Recognition of SsrA-binding protein by a helical minibinder

A surface that mixes exposed hydrocarbon, backbone polar groups and positive charge asks a partner to shed water selectively, covering nonpolar atoms while leaving polar ones solvated or paired. One site on bacterial SsrA-binding protein posed this problem for a 74-residue minibinder. All structures and binding effects described here were predicted; none was measured.

Target sequence: MAKKSIIIGVRFECMPTLADNRRSLRDFQVIDEIEAGLVLAGHEVKSVRDGQMKLTGSYVTIASGEARLINAHIPAYPKAGKLKDFDPKRTRKILVHKREIAKLAGKMKVKGLTLVPISVYTKGSMIKLKFGLARGRKEYEKKEQKKQRDIARDVQRDLRE

Starting binder sequence: SEIARFVERYARGEVSVDETIAFLERFYEKARNPNLREYVLELIQELKADPNMDPDEVEFGLRFILEMYKAYEQ

A model of the two together, with the target as the first chain:
């Protein structure tokens, strides 16, 4: 049994994706993935559950043992009316296991690594953020990956006759 | 707050699983926000189903309840 979930009574979780950032990550190699709890203001929950959150341009920081999601966009929910001092891109706390925070803090000292949001989804009643430790891809690596895909297609076609 | 103090006691290993369930049941009765209540109930049920649940996962759940309480009811 995986120790990564606190979700009562559901072993085969349907995790509908509420926000997806994978297109923005084409130029990154994701080395490791971390799951976090996303701490939202009460008025933000409905917007996020309706799929209105946007992760484009967002990133994760770790400072003083705390993880935060920066520059992610959550619009006001239409029925919320006017909210005083509303900021759709406010900094939001994310909750990460203590063991993961310490590990990531050490790894972030390595040059060229960044923490990038991957997706937001539900797991039971909790709204979760998956983010990754990532490195930029070099031009020749992209070219080599395309070559390998072309070869795989040719092999598959030959096997089919 | 009461949940904050309980989380500290839990982190120090000062409470049993039964004490944790009893605390959560009392907390559930006081909580008003539907999302907070739902998560508290889920943790109660998970602890009852698996009393040997990883203490780090229980602590994570308790800390998340604390953060939701701060966000919704403070």
């Amino acid at each position: 049994m995986a120790k990564k979930s606190i979700i009562i009574g559901v072993r085969f979780e349907c995790m509908p994706t509420l926000a997806d950032n994978r297109r923005s990550l084409r130029d990154f190699q994701v080395i490791d993935e971390i799951e976090a709890g996303l701490v939202l203001a009460g008025h933000e929950v409905k917007s996020v559950r309706d799929g209105q959150m946007k992760l484009t341009g967002s990133y994760v920081t770790i400072a003083s043992g705390e993880a935060r999601l920066i520059n992610a966009h959550i619009p006001a929910y239409p029925k919320a009316g006017k909210l005083k001092d509303f900021d759709p891109k406010r900094t939001r706390k994310i909750l990460v296991h203590k063991r993961e925070i310490a590990k990531l803090a050490g790894k972030m000292k390595v040059k060229g690594l960044t923490l990038v949001p991957i997706s937001v989804y539900t797991k039971g009643s909790m709204i979760k953020l998956k983010f990754g430790l990532a490195r930029g891809r070099k031009e020749y690596e992209k070219k080599e990956q395309k070559k390998q895909r072309d070869i795989a297609r040719d092999v598959q076609r030959d096997l089919r006759e | 707050s009461e949940i904050a103090r309980f989380v500290e006691r839990y982190a120090r290993g000062e409470v049993s699983v039964d004490e944790t369930i009893a605390f959560l049941e009392r907390f559930y009765e006081k909580a008003r926000n539907p999302n907070l209540r739902e998560y508290v109930l889920e943790l109660i049920q998970e602890l009852k189903a698996d009393p040997n649940m990883d203490p780090d996962e229980v602590e994570f759940g308790l800390r998340f309840i604390l953060e939701m309480y701060k966000a919704y009811e403070q």

At the start, the binder's fourth helix laid Phe60 and Phe64 against a patch around target Leu95 and Met126, while its acidic residues paired with target Lys93, Lys98 and Arg99. The third helix lay alongside, near target Ser125. Each variant was made from, and compared with, the best design so far, called the baseline.

The Phe60→Asp variant was expected to bind far more weakly than the baseline. The phenyl ring had rested against target Leu95, Val96, His97 and Met126, and with aspartate no reliable binding mode emerged. A short carboxylate, costly to dehydrate, was presumably a poor replacement on this largely nonpolar surface.

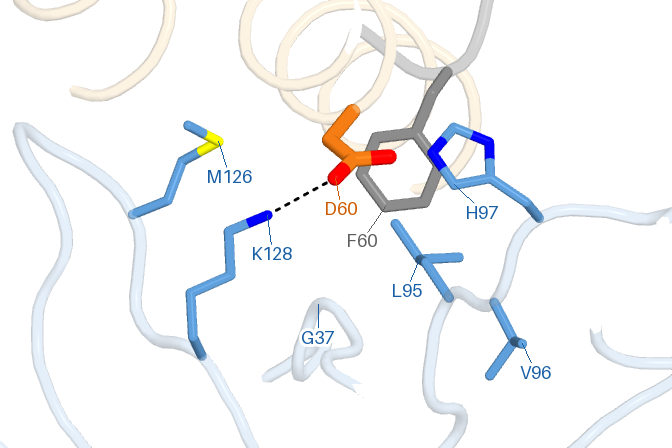
Phe60→Asp near target Leu95, Val96, His97 and Met126, with the old side chain gray, the new one orange and target residues blue. Throughout, dashed lines are the polar contacts of just the one model drawn; only those that persist from model to model count as bonds in the text.

Incorporating Glu38→Ser/Phe60→Gly was predicted to reduce affinity severely. Binder Glu38 had touched target Ser125, and glycine left no side chain to fill the space of the Phe60 ring. The binder could no longer be placed with confidence. Loss of the ring was a plausible cause, although the substitutions were not separated.

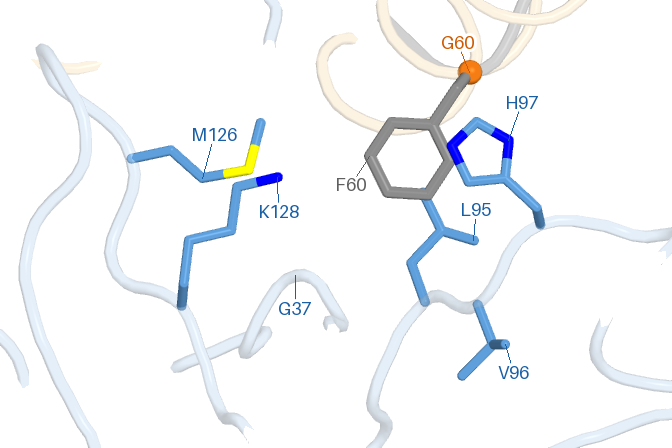
Phe60→Gly, overlaid on the earlier pose, near target Leu95, His97 and Met126.

For Tyr39→Trp/Glu57→Ser, modelled affinity was badly compromised. Binder Tyr39 had leaned on target Met126, while Glu57 had formed a hydrogen bond to target His97 and a salt bridge to Arg99. No dependable complex remained to show whether the bulkier ring, the missing carboxylate or both were responsible.

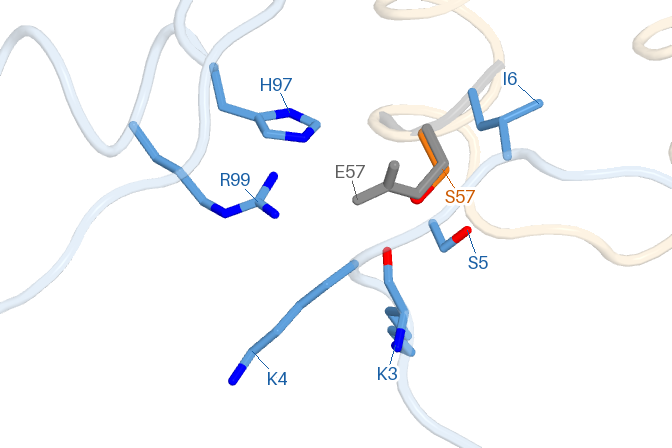
Glu57→Ser, overlaid on the earlier pose, near target His97 and Arg99.

Following Tyr39→Leu, predicted affinity increased, and this variant became the baseline. Leucine, on the third helix, kept the contact with target Met126 and added Ser125. The binder shifted, bringing its Glu46 against target Ile7 and its Met68 against target Val39, though its Lys70 approached the similarly charged target Lys93. The smaller side chain may have let the helices settle more favorably.

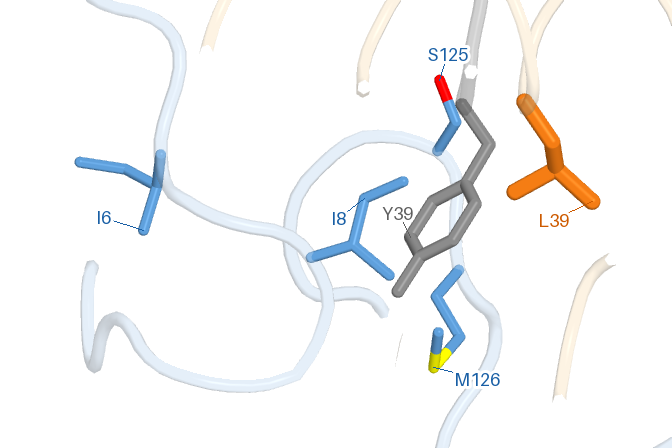
Tyr39→Leu near target Ser125 and Met126.

Taken on its own, Glu67→Val appeared in the predictions to disfavor binding strongly. This fourth-helix glutamate had lain against target Val39 and Lys93 and paired with the lysine's charge. The valine variant found no convincing placement. Valine cannot form that ion pair, and its branching suits a helix less well; either could have mattered.

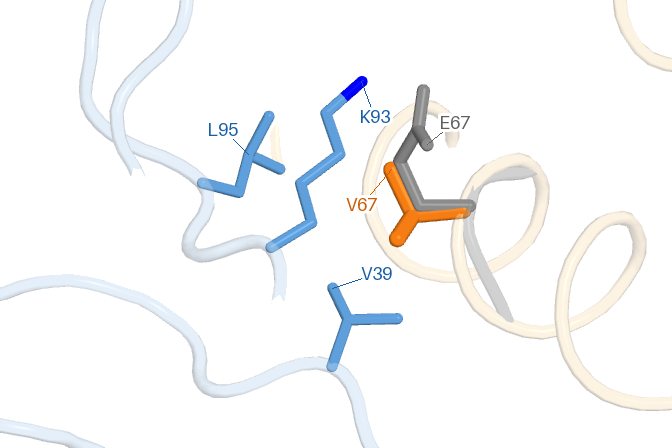
Glu67→Val, overlaid on the earlier pose, near target Val39, Lys93 and Leu95.

Against the baseline, Phe64→Leu lost heavily in predicted binding. The ring had spanned target Gly37, Leu38, Val39, Leu95 and Met126, and without it the binding mode became uncertain. Since leucine is also nonpolar, the result suggested that this patch needed the reach and flat face of phenylalanine as well as its hydrophobicity.

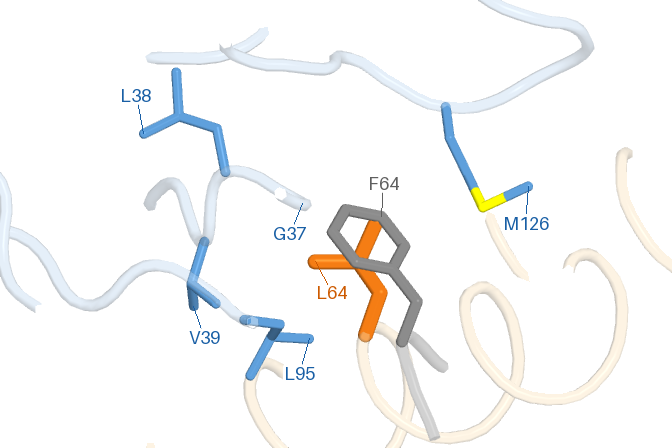
Phe64→Leu near target Gly37, Leu38, Val39, Leu95 and Met126.

The Leu43→Trp/Glu57→Trp variant was expected to hold the target much less tightly. In this baseline, binder Leu43 rested on target Ile8, and Glu57 only grazed target Ile8 and Gly9. The variant gave no trustworthy complex. The large indoles may have crowded this edge of the interface, but neither could be blamed individually.

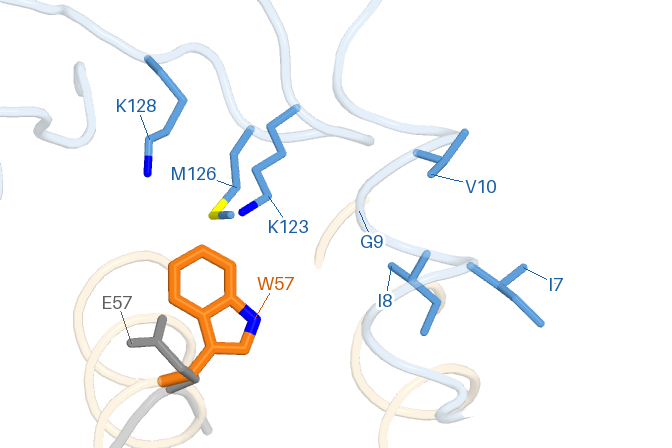
Glu57→Trp near target Ile7, Ile8 and Gly9.

Incorporating Tyr72→Asn greatly boosted computed affinity, and the substitution was carried forward. Near the end of the fourth helix, tyrosine had simply lain against target Ala41 and Gly42. Asparagine kept the Ala41 contact and hydrogen-bonded to the backbone of Leu40 and Gly42. Elsewhere, binder Met68 reached target Leu40, while binder Glu46 left target Ile7. A short amide apparently complemented this exposed backbone better than a long aromatic group.

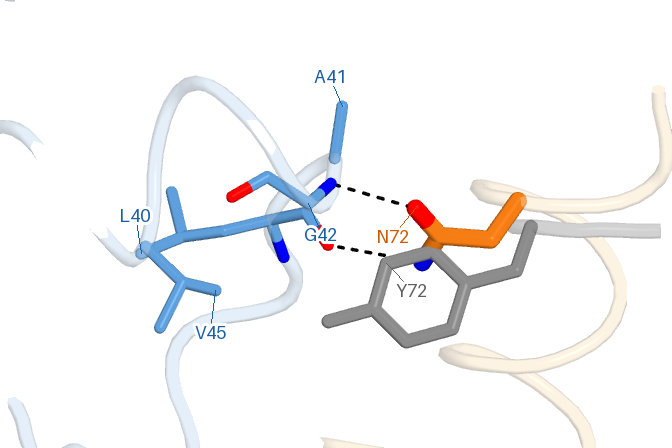
Tyr72→Asn near target Leu40, Ala41 and Gly42.

With Glu67→Trp/Met68→Val, predicted affinity was severely compromised. The original residues had supplied the salt bridge to target Lys93 and packing against Val39 and Leu40. The binder now adopted a different pose, with Trp67 hydrogen-bonded to the backbone of target Ser24 and lying among Leu25, Phe28 and their neighbors, and Val68 against target Tyr59. These new contacts evidently did not make up for the arrangement they replaced.

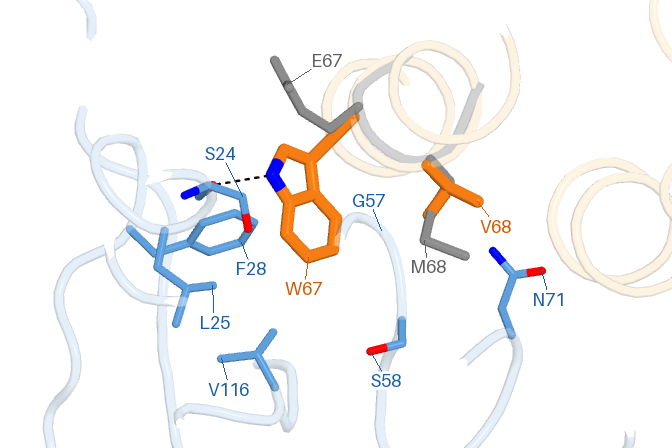
Glu67→Trp/Met68→Val, with the old binder overlaid on the new pose, near target Ser24, Leu25 and Phe28.

Following Asn35→Leu, modelled affinity was essentially maintained, and the baseline was kept. Both side chains reached from the third helix to target Val45. Leucine might have seemed the natural partner for valine, but it found no additional target residue, and greater hydrophobicity alone brought no clear return.

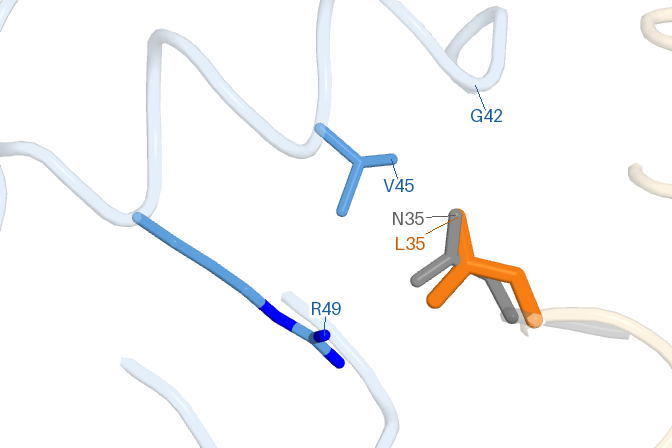
Asn35→Leu near target Gly42, Val45 and Arg49.

Taken as a pair, Arg32→Lys/Ala49→Lys appeared neutral for predicted binding and was not retained. Neither binder position, one in a loop and the other on the third helix, held a persistent contact with the target before or after, which was consistent with the lack of effect.

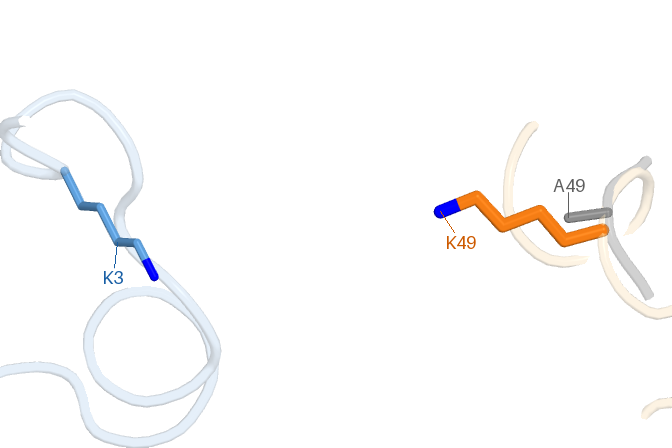
Ala49→Lys with target Lys3.

Against the baseline, Glu57→Val/Val58→Trp was computed to lose by a wide margin. In this baseline, binder Glu57 again engaged target His97 and Arg99 through a hydrogen bond and a salt bridge, whereas valine merely brushed target Ile7 and His97. Position 58 had no lasting target contact in either form. The lost polar interactions offered one explanation, but tryptophan might also have disturbed the binder's own packing.

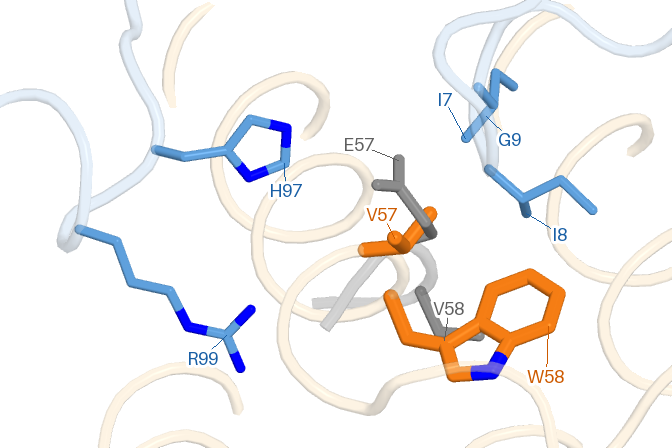
Glu57→Val/Val58→Trp near target Ile7, His97 and Arg99.

The Leu39→Asn variant was expected to bind about as tightly as the baseline, which kept its leucine. Asparagine gave up target Met126 but hydrogen-bonded to the backbone and side chain of Ser125. Binder Arg63 gained contact with target Leu95, while Met68 lost target Val39 and Leu40. Polar gains seemed to balance packing losses, so position 39 tolerated modestly sized residues of either character.

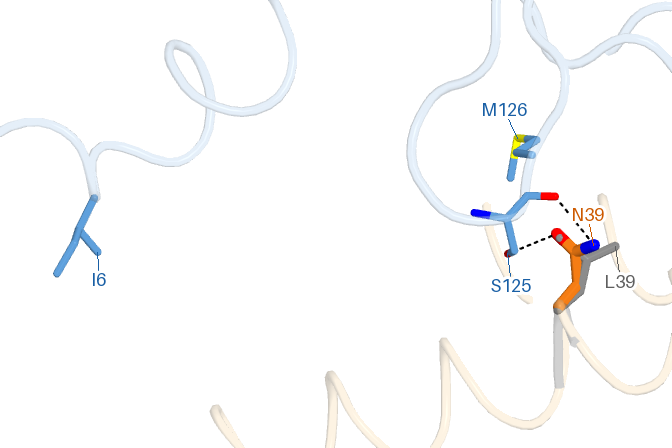
Leu39→Asn near target Ser125 and Met126.

Incorporating Asn33→Asp/Ala71→Leu raised predicted affinity, and both substitutions entered the baseline. Binder loop residue 33 only skimmed target Gly42 in either form. On the fourth helix, alanine had scarcely reached target Val39, Leu40 and Ala41, whereas leucine packed against them. Filling that gap was the likelier source of the gain, although no variant isolated it.

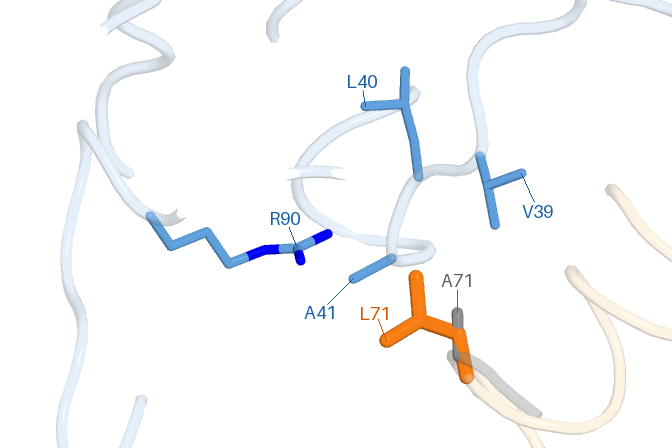
Ala71→Leu near target Val39, Leu40 and Ala41.

For Phe60→Tyr/Met68→Gln, computed affinity was greatly compromised. Binder Phe60 had covered the patch around target Leu95 and Met126, and Met68 had lain on target Val39 and Leu40. No well-defined complex survived. Both substitutions put polar groups at largely nonpolar contacts, suggesting a dehydration penalty that could not be assigned to either alone.

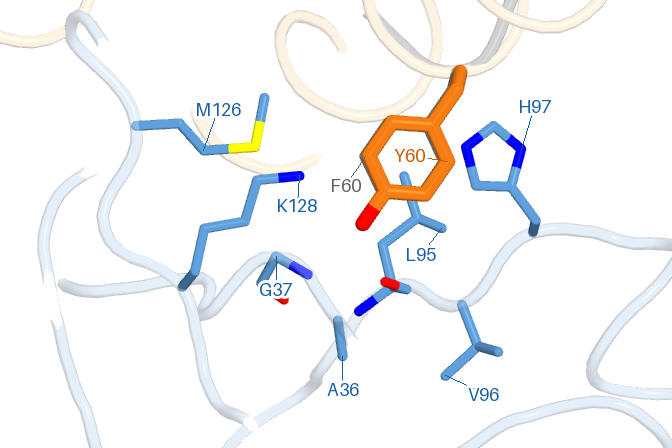
Phe60→Tyr, overlaid on the earlier pose, near target Leu95, His97 and Met126.

Following Glu57→His, predicted affinity held roughly steady, and glutamate was retained. The hydrogen bond to target His97 and the salt bridge to Arg99 gave way to a glancing contact with His97. The contacts did not explain why this cost so little. The result did caution against blaming earlier double substitutions solely on the loss of Glu57.

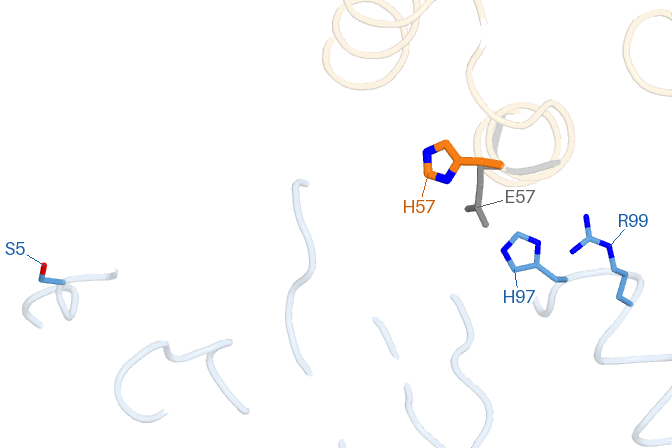
Glu57→His near target His97 and Arg99.

Taken on its own, Glu38→Ala appeared neutral in modelled binding and was not carried forward. The third-helix glutamate had made only marginal contact with target Arg49 and Ser125, and alanine still grazed Ser125. A carboxylate that was merely near an arginine apparently contributed little.

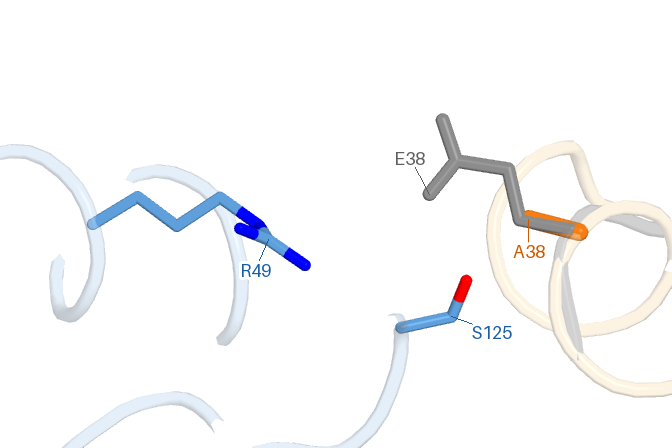
Glu38→Ala near target Arg49 and Ser125.

Against the baseline, Asn35→Glu/Asn72→Gln lost on predicted binding. Binder Glu35 stayed on target Val45 and gained a salt bridge to Arg49, and binder Leu71 reached target Arg90. Gln72, however, made no stable contact, forfeiting the hydrogen bonds to the backbone of target Leu40 and Gly42. Its extra methylene probably misplaced the amide, at a cost that the new ion pair did not repay, though the effects were not separated.

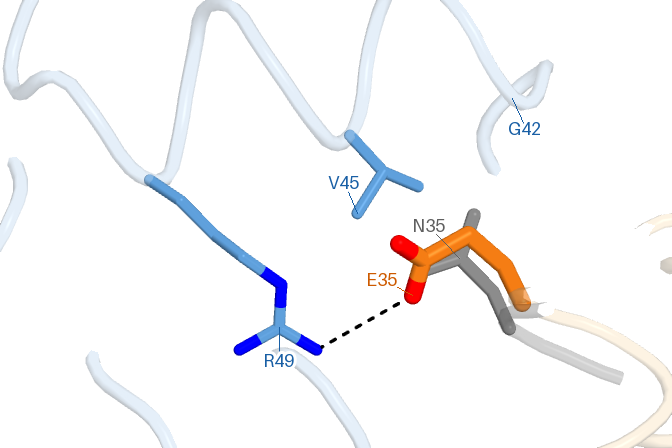
Asn35→Glu near target Val45 and Arg49.

The Phe64→Arg variant was expected to bind far more weakly. A flexible cation replaced the ring that had covered target Gly37 through Val39, Leu95 and Met126, and no credible binding mode remained. As with leucine, the aromatic surface was lost, and burying positive charge in an already basic site probably added a further penalty.

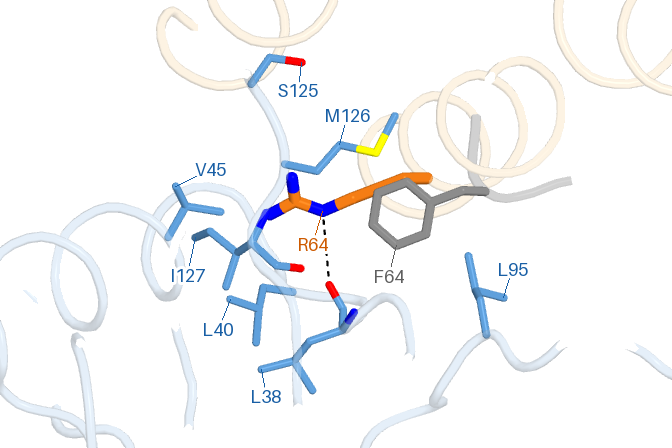
Phe64→Arg near target Leu38, Leu40, Leu95 and Met126.

The best design overall carried Asn33→Asp/Tyr39→Leu/Ala71→Leu/Tyr72→Asn. It was predicted to bind far better than the starting design, through a confidently modelled interface.

Final binder sequence: SEIARFVERYARGEVSVDETIAFLERFYEKARDPNLRELVLELIQELKADPNMDPDEVEFGLRFILEMYKLNEQ

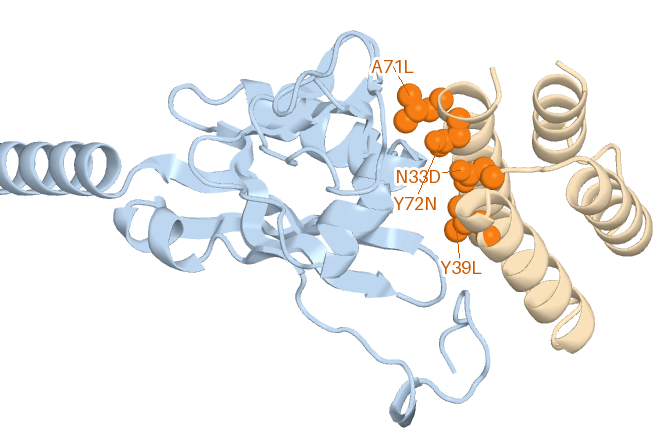
The whole final complex, with the target pale blue, the binder pale orange and side chains that differ from the start as orange spheres.

The predictions favored an interface carried by the binder's fourth helix, with phenylalanines at 60 and 64 covering the patch around target Leu95 and Met126, and glutamate at 67 paired with target Lys93. Toward the end of that helix, they favored asparagine at 72, whose short amide met the backbone of target Leu40 and Gly42, and probably leucine at 71 against target Val39, Leu40 and Ala41. On the third helix, position 39 suited a compact residue, leucine or asparagine, beside target Ser125.

Binder positions 35, 38 and 57 each tolerated a single substitution without predicted gain, so not every contact or salt bridge carried equal weight. The predictions argued against shrinking or charging the central phenylalanines and against removing the carboxylate at 67 or placing tyrosine at 72. Less directly, through paired substitutions, they also discouraged lengthening the amide at 72, adding polar groups to the nonpolar contacts and introducing tryptophans around the rim.